The nanobody covered a surface of a Microvirga DUF469 family protein where helices, strands and loops brought acidic side chains together with exposed tryptophans and other nonpolar groups. All structures and changes in binding described here were predicted by computation, and none was measured experimentally.

Target sequence: MNNEPCDRRSGKPLSEYVKIVADELPIDAVGLWQIVPQGRLGFGFEGEALTDFVRRCIAELLSRGAVPVVGGGESEHEWIVQRQYGSTPEEIIDNVVREWLANGARDEDPGGLWFALREYVWMPPG

Starting nanobody sequence: QVQLVESGGGLVQAEGSLRLSCLVSGDDFSAYIMGWYRQAPGKQREFVARIWEDDRTNYADSVRGRFTISKDNSKKTLYLQMGSLQPEDTAVYYCRLTDYRFYWGQGTQVTVSS

A model of the two together, with the target as the first chain:
């Protein structure tokens, strides 16, 4: 018996969604602007439940080998690593979530933070 | 409800060109982040090109300089202009809207002969 929350549109359980979002990584990066509205609008999460959902999605992405990135902007690089969030999964999750909450727990925009596998990422010195 | 229809694929000789189209049925076309992806036989689907809502573009390294993504908001159509085609570009090409829900079109076959 599965009592976990389900997505309002598809009916998918939370644990299935978390795996599916990370299964995207070989195809393309996954952005916070996709994760936050899925929790808020798809699952109906608010407050701590939304925060826990965001943490859990990031944890799964990091467990698959993804790193925090931003788009290359006008540069030739698709993704640029963001090292300011720390080196361990726990540090990265805590710092990303703290920043997101400090900015009002808003739905992010596509110009914000994403997560991508290292093979797609430019790693400047430093 | 959003629907995607790819077209423009076909058989082409190496060094040739093709233009793919993706017709999108959606009210917010100009606000979408959209992309092209491809899947060669026996391989995983991979990213090819992306266009952001502010018209910035990104390309996979393997296609940079040869492919150009663009869009026409009035026609609700996404394009991929493919030049200098090589046999390794042979694949089914898919367009996609990037949002919190993943939608795929049916794809269009591109075959590049040597």
């Amino acid at each position: 018996m599965n009592n976990e929350p389900c997505d309002r549109r598809s009916g998918k359980p939370l644990s299935e969604y978390v795996k599916i979002v990370a299964d995207e990584l070989p195809i393309d990066a996954v952005g916070l602007w996709q994760i936050v509205p899925q929790g808020r609008l798809g699952f109906g999460f608010e407050g701590e439940a939304l925060t826990d959902f965001v943490r859990r999605c990031i944890a799964e992405l990091l467990s698959r080998g993804a790193v925090p990135v931003v788009g290359g902007g006008e540069s030739e690089h698709e993704w640029i690593v963001q090292r300011q969030y720390g080196s361990t999964p726990e540090e990265i999750i805590d710092n990303v979530v703290r920043e997101w909450l400090a900015n009002g727990a808003r739905d992010e925009d596509p110009g914000g933070l994403w997560f991508a596998l290292r093979e797609y990422v430019w790693m400047p010195p430093g | 409800q959003v629907q995607l229809v790819e077209s423009g694929g076909g058989l082409v000789q190496a060094e040739g060109s093709l233009r793919l189209s993706c017709l999108v049925s959606g009210d917010d076309f100009s606000a979408y982040i959209m992309g092209w992806y491809r899947q060669a036989p026996g391989k995983q689907r991979e990213f090819v090109a992306r266009i952001w809502e502010d018209d910035r573009t990104n390309y996979a390294d393997s296609v940079r300089g040869r492919f150009t993504i663009s869009k026409d908001n009035s026609k609700k159509t996404l394009y991929l202009q493919m030049g200098s085609l090589q046999p390794e570009d042979t694949a089914v090409y898919y367009c996609r809207l990037t949002d919190y829900r993943f939608y795929w079109g049916q794809g269009t076959q591109v075959t590049v002969s040597s």

Residues are numbered sequentially along each chain, without an antibody numbering scheme. Every substitution was made in the binder, and each mutant was compared with the reference, the best design up to that point.

## Mutant 1: R50L/Y100H

In the starting binder, Arg50 of CDR2 formed salt bridges with target Asp28 and Glu78, while Tyr100 of CDR3 rested against target Pro37. In the R50L/Y100H mutant, the predicted hold on the target was weaker. No reliable pose emerged, although leucine could not have reproduced the arginine's charge pairing.

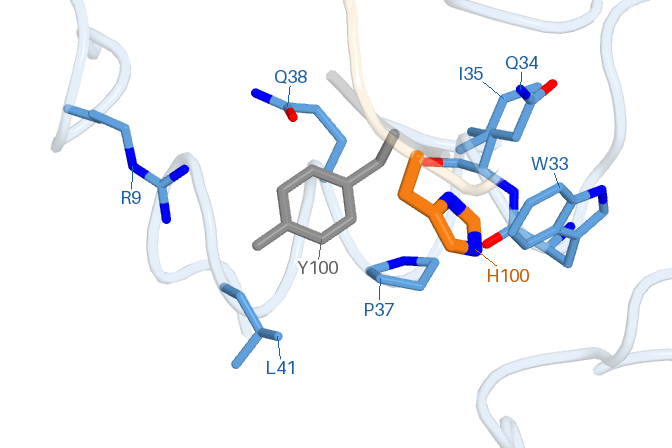
Y100H overlaid on the reference pose near target Gln34, Pro37 and Gln38, with the old side chain gray, the new one orange and target residues blue. Here and below, any dashes link polar atoms that lie close in one sampled model; the description keeps to bonds found in a majority of the models.

## Mutant 2: R50S/R56Y

This pair replaced the salt-bridging Arg50 and a second CDR2 residue, Arg56, which only grazed target Gly73. Following R50S/R56Y, the nanobody was predicted to bind more weakly. Its placement was uncertain, but removing positive charge opposite an acidic patch was a plausible cause.

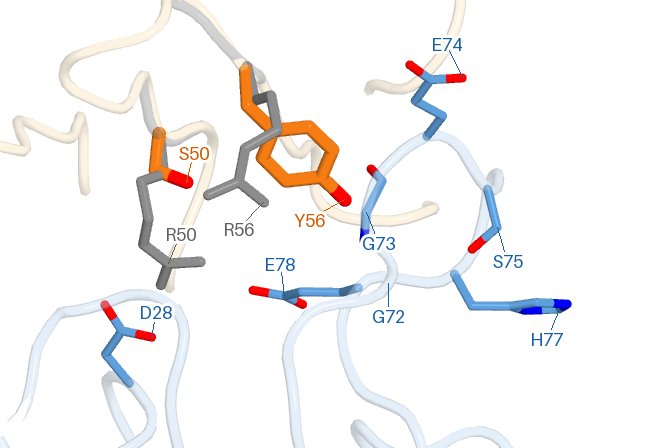
R50S/R56Y overlaid on the reference pose, with target Asp28, Gly73 and Glu78.

## Mutant 3: R50Y/F102A

Here Arg50 became tyrosine, and CDR3 Phe102, which lay against target Glu24, was shortened to alanine. The calculations indicated that R50Y/F102A disfavored complex formation. New contacts could not be assigned, and the lost charge, the lost phenyl ring or both may have been responsible.

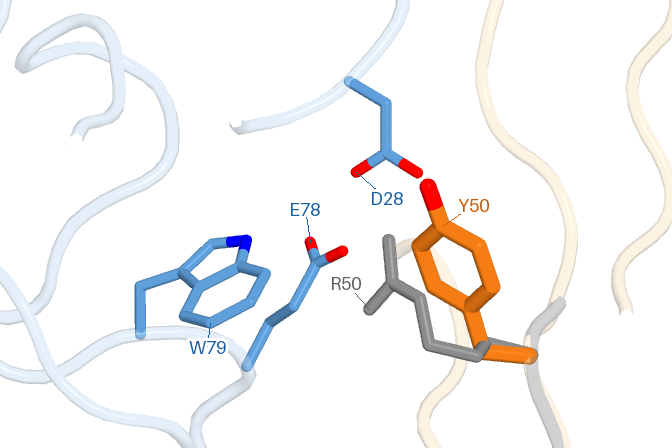
R50Y superimposed on the reference pose beside target Asp28, Glu78 and Trp79.

## Mutant 4: N58D/R96F

Asn58 of CDR2 made marginal contact with target Glu78, and Arg96 of CDR3 formed a salt bridge with target Glu24. Of the reference and the N58D/R96F mutant, the better predicted binder was the reference. The mutant had no dependable pose, but both substitutions made the binder more negative near target carboxylates, which was probably unfavorable.

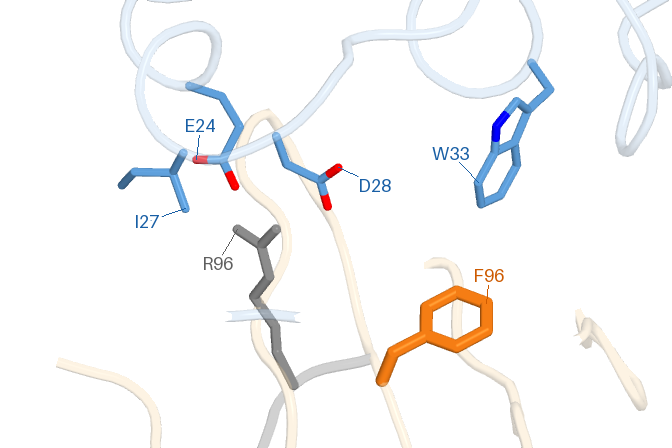
R96F with target Glu24, Ile27, Asp28 and Trp33.

## Mutant 5: R50Y/Y100H

Two earlier substitutions were recombined, altering the binder's contacts with target Asp28 and Glu78 (Arg50) and Pro37 (Tyr100). Predicted affinity for R50Y/Y100H declined from that of the reference, and the binding geometry was unresolved. Tyrosine can donate a hydrogen bond to a carboxylate, but that may have been a poor replacement for a full charge.

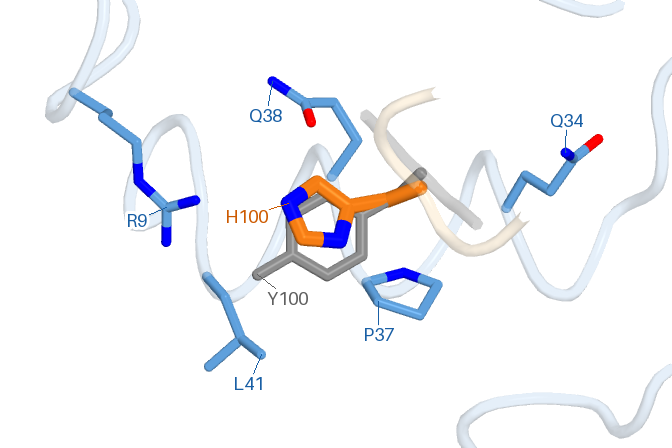
Y100H placed on the reference pose near target Pro37, Gln38 and Leu41.

## Mutant 6: R96L/Y100V

Aliphatic side chains replaced both Arg96, the partner of target Glu24, and Tyr100, the neighbor of target Pro37. With R96L/Y100V, engagement of the target was expected to be impaired. In the absence of a trustworthy pose, loss of the salt bridge could not be distinguished from loss of ring packing as the cause.

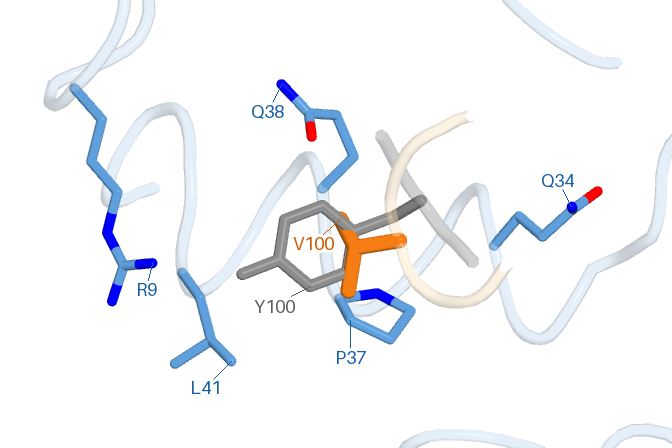
Y100V with target Gln34, Pro37 and Gln38.

## Mutant 7: R96M/Y100L

The same CDR3 positions, facing target Glu24 and Pro37, received the longer methionine and leucine. In the R96M/Y100L mutant, the computed hold on the target was weaker than in the reference. The complex was again poorly defined, and extra nonpolar reach apparently did not compensate for the groups removed.

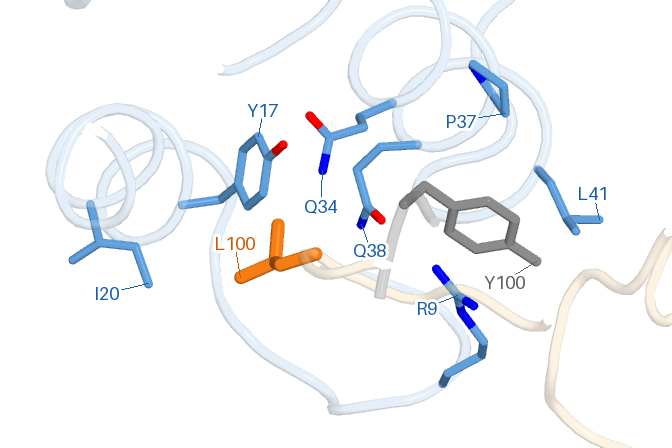
Y100L with target Arg9, Pro37, Gln38 and Leu41.

## Mutant 8: R50F/R101T

This mutant exchanged the salt-bridging Arg50 together with CDR3 Arg101, which lay against the similarly charged target Arg9. Following R50F/R101T, modelled binding was weaker, so the starting design remained the reference. No pose could be established, but any relief of repulsion may have been outweighed by the loss of Arg50, a feature shared with several earlier declines.

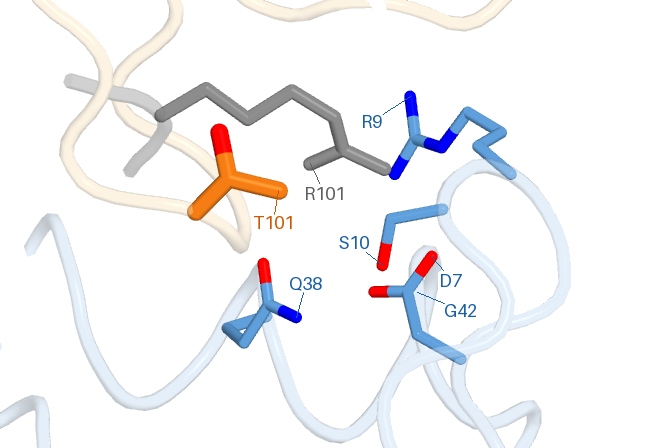
R101T with target Asp7, Arg9 and Ser10.

## Mutant 9: I33V/W52Y

Ile33 of CDR1 contacted target Trp33 and Pro110, and Trp52 of CDR2 lay against target Trp79, Pro110 and Trp114. The calculations indicated that I33V/W52Y favored complex formation, and this mutant became the reference.

Val33 kept the isoleucine's partners, while Tyr52 retained Pro110 and Trp114. The binder shifted, so that its framework Phe47 formed a main-chain hydrogen bond with target Ile27 and touched Asp28. Binder Arg50 gained contact with target Trp114 but lost its salt bridge to Glu78. The smaller side chains may have let the framework settle closer, although neither substitution was tested alone.

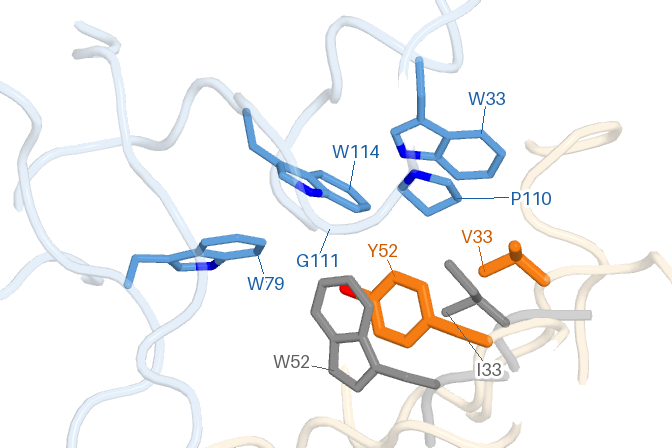
I33V/W52Y with target Trp33, Trp79, Pro110 and Trp114.

## Mutant 10: N58Q/R96Y

In the new reference, binder Asn58 skimmed target Gly71, Glu78 and Trp79, and binder Arg96 still paired with target Glu24. Of the reference and the N58Q/R96Y mutant, neither was clearly the better predicted binder, and the reference was kept.

The mutant adopted a different pose, with Tyr96 against target Trp33 and Pro110 and Gln58 lacking a stable partner. Aromatic packing may have offset the missing salt bridge, suggesting that Arg96 was dispensable in another binding arrangement.

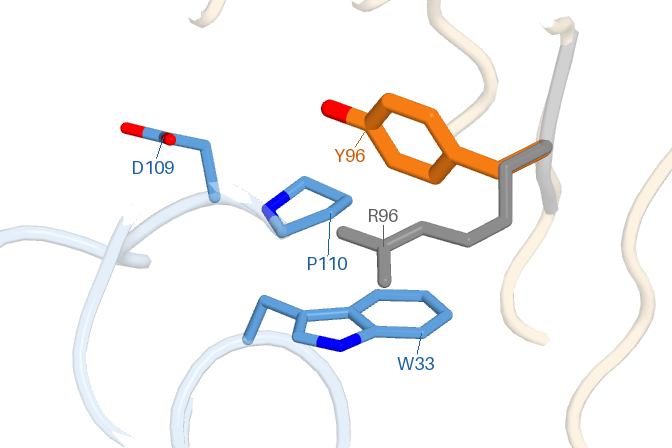
R96Y near target Trp33, Asp109 and Pro110, with the reference binder overlaid on the new pose.

## Mutant 11: R56N/N58D

Binder Arg56 by now formed a salt bridge with target Asp109, whereas Asn58 remained at the edge of the interface near target Glu78. Predicted affinity for R56N/N58D fell far below that of the reference.

Neither new residue held a persistent contact. The pose shifted, separating binder Val33 from target Pro110 and binder Tyr52 from target Trp114. Binder Phe102 reached target Glu24 and binder Glu53 moved away from target Asp109, but these changes evidently did not compensate. Removing a cation while adding an anion probably made CDR2 a poor match for this acidic region.

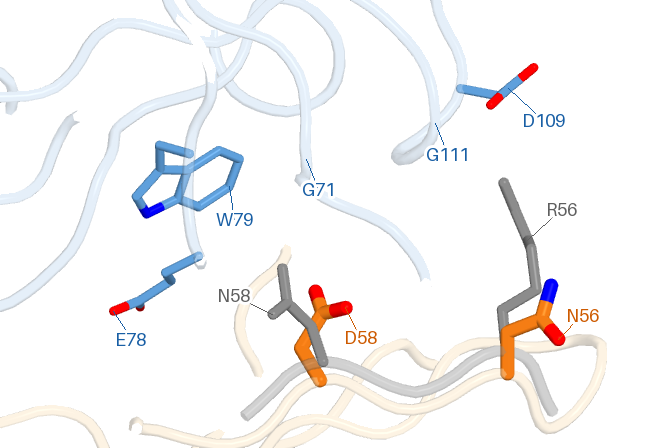
R56N/N58D with target Glu78, Trp79 and Asp109.

## Mutant 12: Y52F/R101L

Binder Tyr52 contacted target Pro110 and Trp114, while binder Arg101 lay along target Glu24 and Gln34, hydrogen bonding to the latter. With Y52F/R101L, engagement was expected to be roughly preserved, and the substitutions were not carried forward.

Phe52 touched only Pro110, and Leu101 met target Tyr17 and Glu24. Binder Tyr100 gained a hydrogen bond to target Asp7, which binder Phe102 also contacted, and framework Trp104 reached target Ile27. Target Asp109 lost both its salt bridge with binder Arg56 and its proximity to binder Glu53. Gains and losses appeared to cancel.

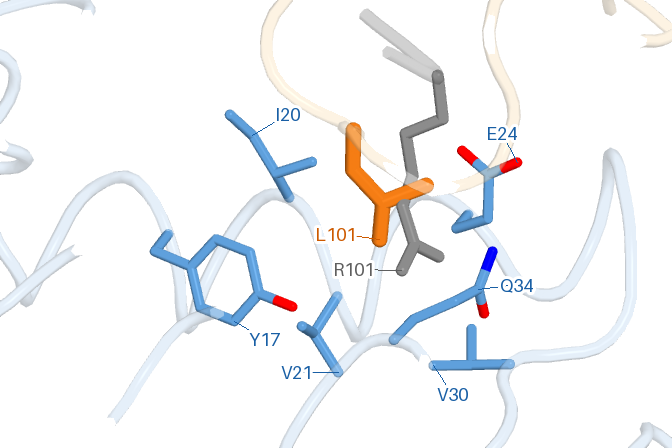
R101L with target Tyr17, Glu24 and Gln34.

## Mutant 13: E53R/N58R

Glu53 of CDR2 sat near the like charge of target Asp109, and Asn58 made only glancing contact with target Gly71, Glu78 and Trp79. In the E53R/N58R mutant, the predicted hold on the target was stronger, and both substitutions were retained.

Arg53 brushed target Trp33 and Pro110, Arg58 lay against target Gly73, and binder Tyr52 lost contact with target Trp114. Neither arginine formed a salt bridge, so the gain may have reflected relief of repulsion, better overall charge complementarity or the added loop contact.

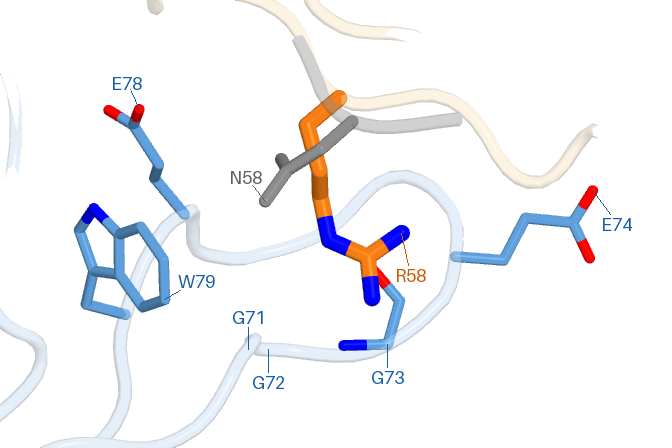
N58R with target Gly71, Gly73, Glu74 and Glu78.

## Mutant 14: T98L/R101L

Thr98 of CDR3 touched target Trp33 and made a backbone hydrogen bond to target Gln34, while Arg101 was again beside target Arg9. Following T98L/R101L, the nanobody was predicted to bind more strongly and became the reference.

Leu98 preserved both interactions, and Leu101 settled against target Glu24 and Gln34. Binder Arg58 gained a hydrogen bond to the backbone of target Gly73, while binder Arg50 left target Trp114. Better nonpolar packing and reduced repulsion were both plausible contributors. Since R101L had also appeared in a neutral pair, it could not be credited alone.

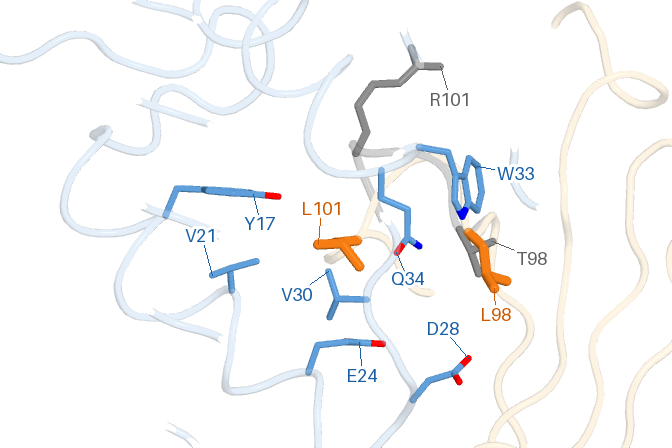
T98L/R101L near target Glu24, Trp33 and Gln34, with the earlier binder overlaid on the new pose.

## Mutant 15: Y52F/L98F

Phenylalanine replaced both Tyr52, which rested on target Pro110, and Leu98, which engaged target Trp33 and Gln34. The calculations indicated that Y52F/L98F strongly disfavored complex formation, and the reference stood.

The new rings still touched Pro110 and Trp33, respectively, but the backbone hydrogen bond to Gln34 disappeared. Because Y52F had been tolerated in another context, a bulky ring displacing the backbone at position 98 was a reasonable explanation, although a cost from the missing tyrosine hydroxyl was not excluded.

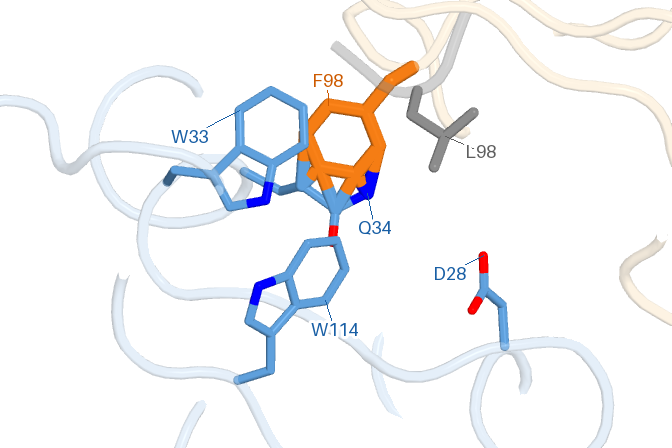
L98F with target Asp28, Trp33, Gln34 and Trp114.

## Mutant 16: D99E/F102W

Within CDR3, Asp99 contacted target Trp33, and Phe102 now lay against target Tyr17 and Ile20. Of the reference and the D99E/F102W mutant, the better predicted binder was the mutant, which was carried forward.

Glu99 remained on Trp33, whereas Trp102 kept the phenylalanine's partners and extended to target Asp7, Lys12, Gln38 and Phe43. The larger indole probably filled this site more completely, though Glu99 may also have contributed.

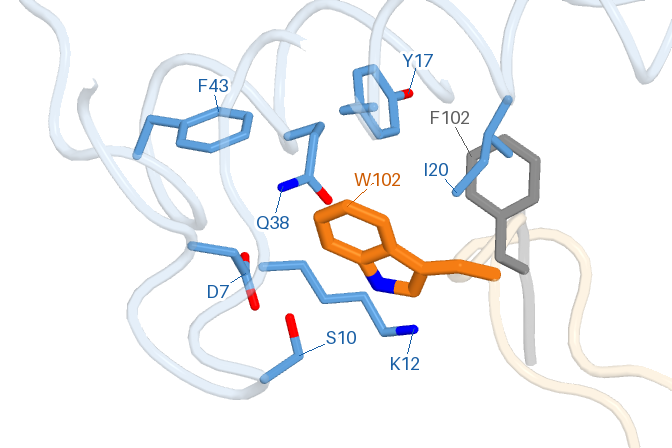
F102W with target Asp7, Lys12, Tyr17, Ile20, Gln38 and Phe43.

## The final design and the preferences of the target

The best design overall carried I33V/W52Y/E53R/N58R/T98L/D99E/R101L/F102W. It was predicted to bind far better than the starting nanobody, and its interface was modelled with confidence.

Final nanobody sequence: QVQLVESGGGLVQAEGSLRLSCLVSGDDFSAYVMGWYRQAPGKQREFVARIYRDDRTRYADSVRGRFTISKDNSKKTLYLQMGSLQPEDTAVYYCRLLEYLWYWGQGTQVTVSS

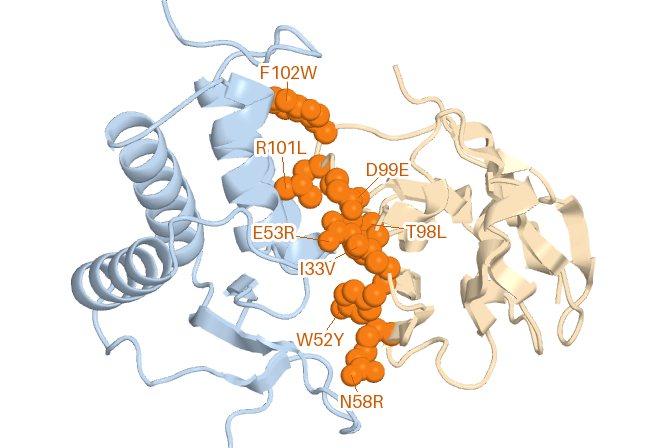
The whole final complex, with the target pale blue, the binder pale orange and side chains that differ from the start as orange spheres.

The predictions favored a binder that met the target's acidic groups with positive charge. In the final model, binder Arg50 paired with target Asp28 and once more with Glu78, and binder Arg96 paired with target Glu24. Arginines at positions 53 and 58 were favored together. Framework Tyr37, Arg45, Phe47 and Trp104, which were never varied, covered the target's Ile27 and Asp28 segment.

Around target Trp33 and Pro110, the preferred combinations had moderate bulk: valine at binder position 33, tyrosine at 52 and leucine at 98, with its backbone hydrogen bond to target Gln34 intact. Further along CDR3, they included glutamate at 99, the original tyrosine at 100, an uncharged leucine at 101 and a large aromatic at 102, beside target Tyr17 and Ile20.

Because substitutions were always paired, the cautions applied to combinations. The predictions disfavored every mutant that lost Arg50, replaced Tyr100 or placed aspartate at 58, and they tolerated loss of Arg96 only in a different pose. The pairs most clearly to be avoided were R56N/N58D, which made CDR2 more negative, and Y52F/L98F, which lost the hydrogen bond to target Gln34.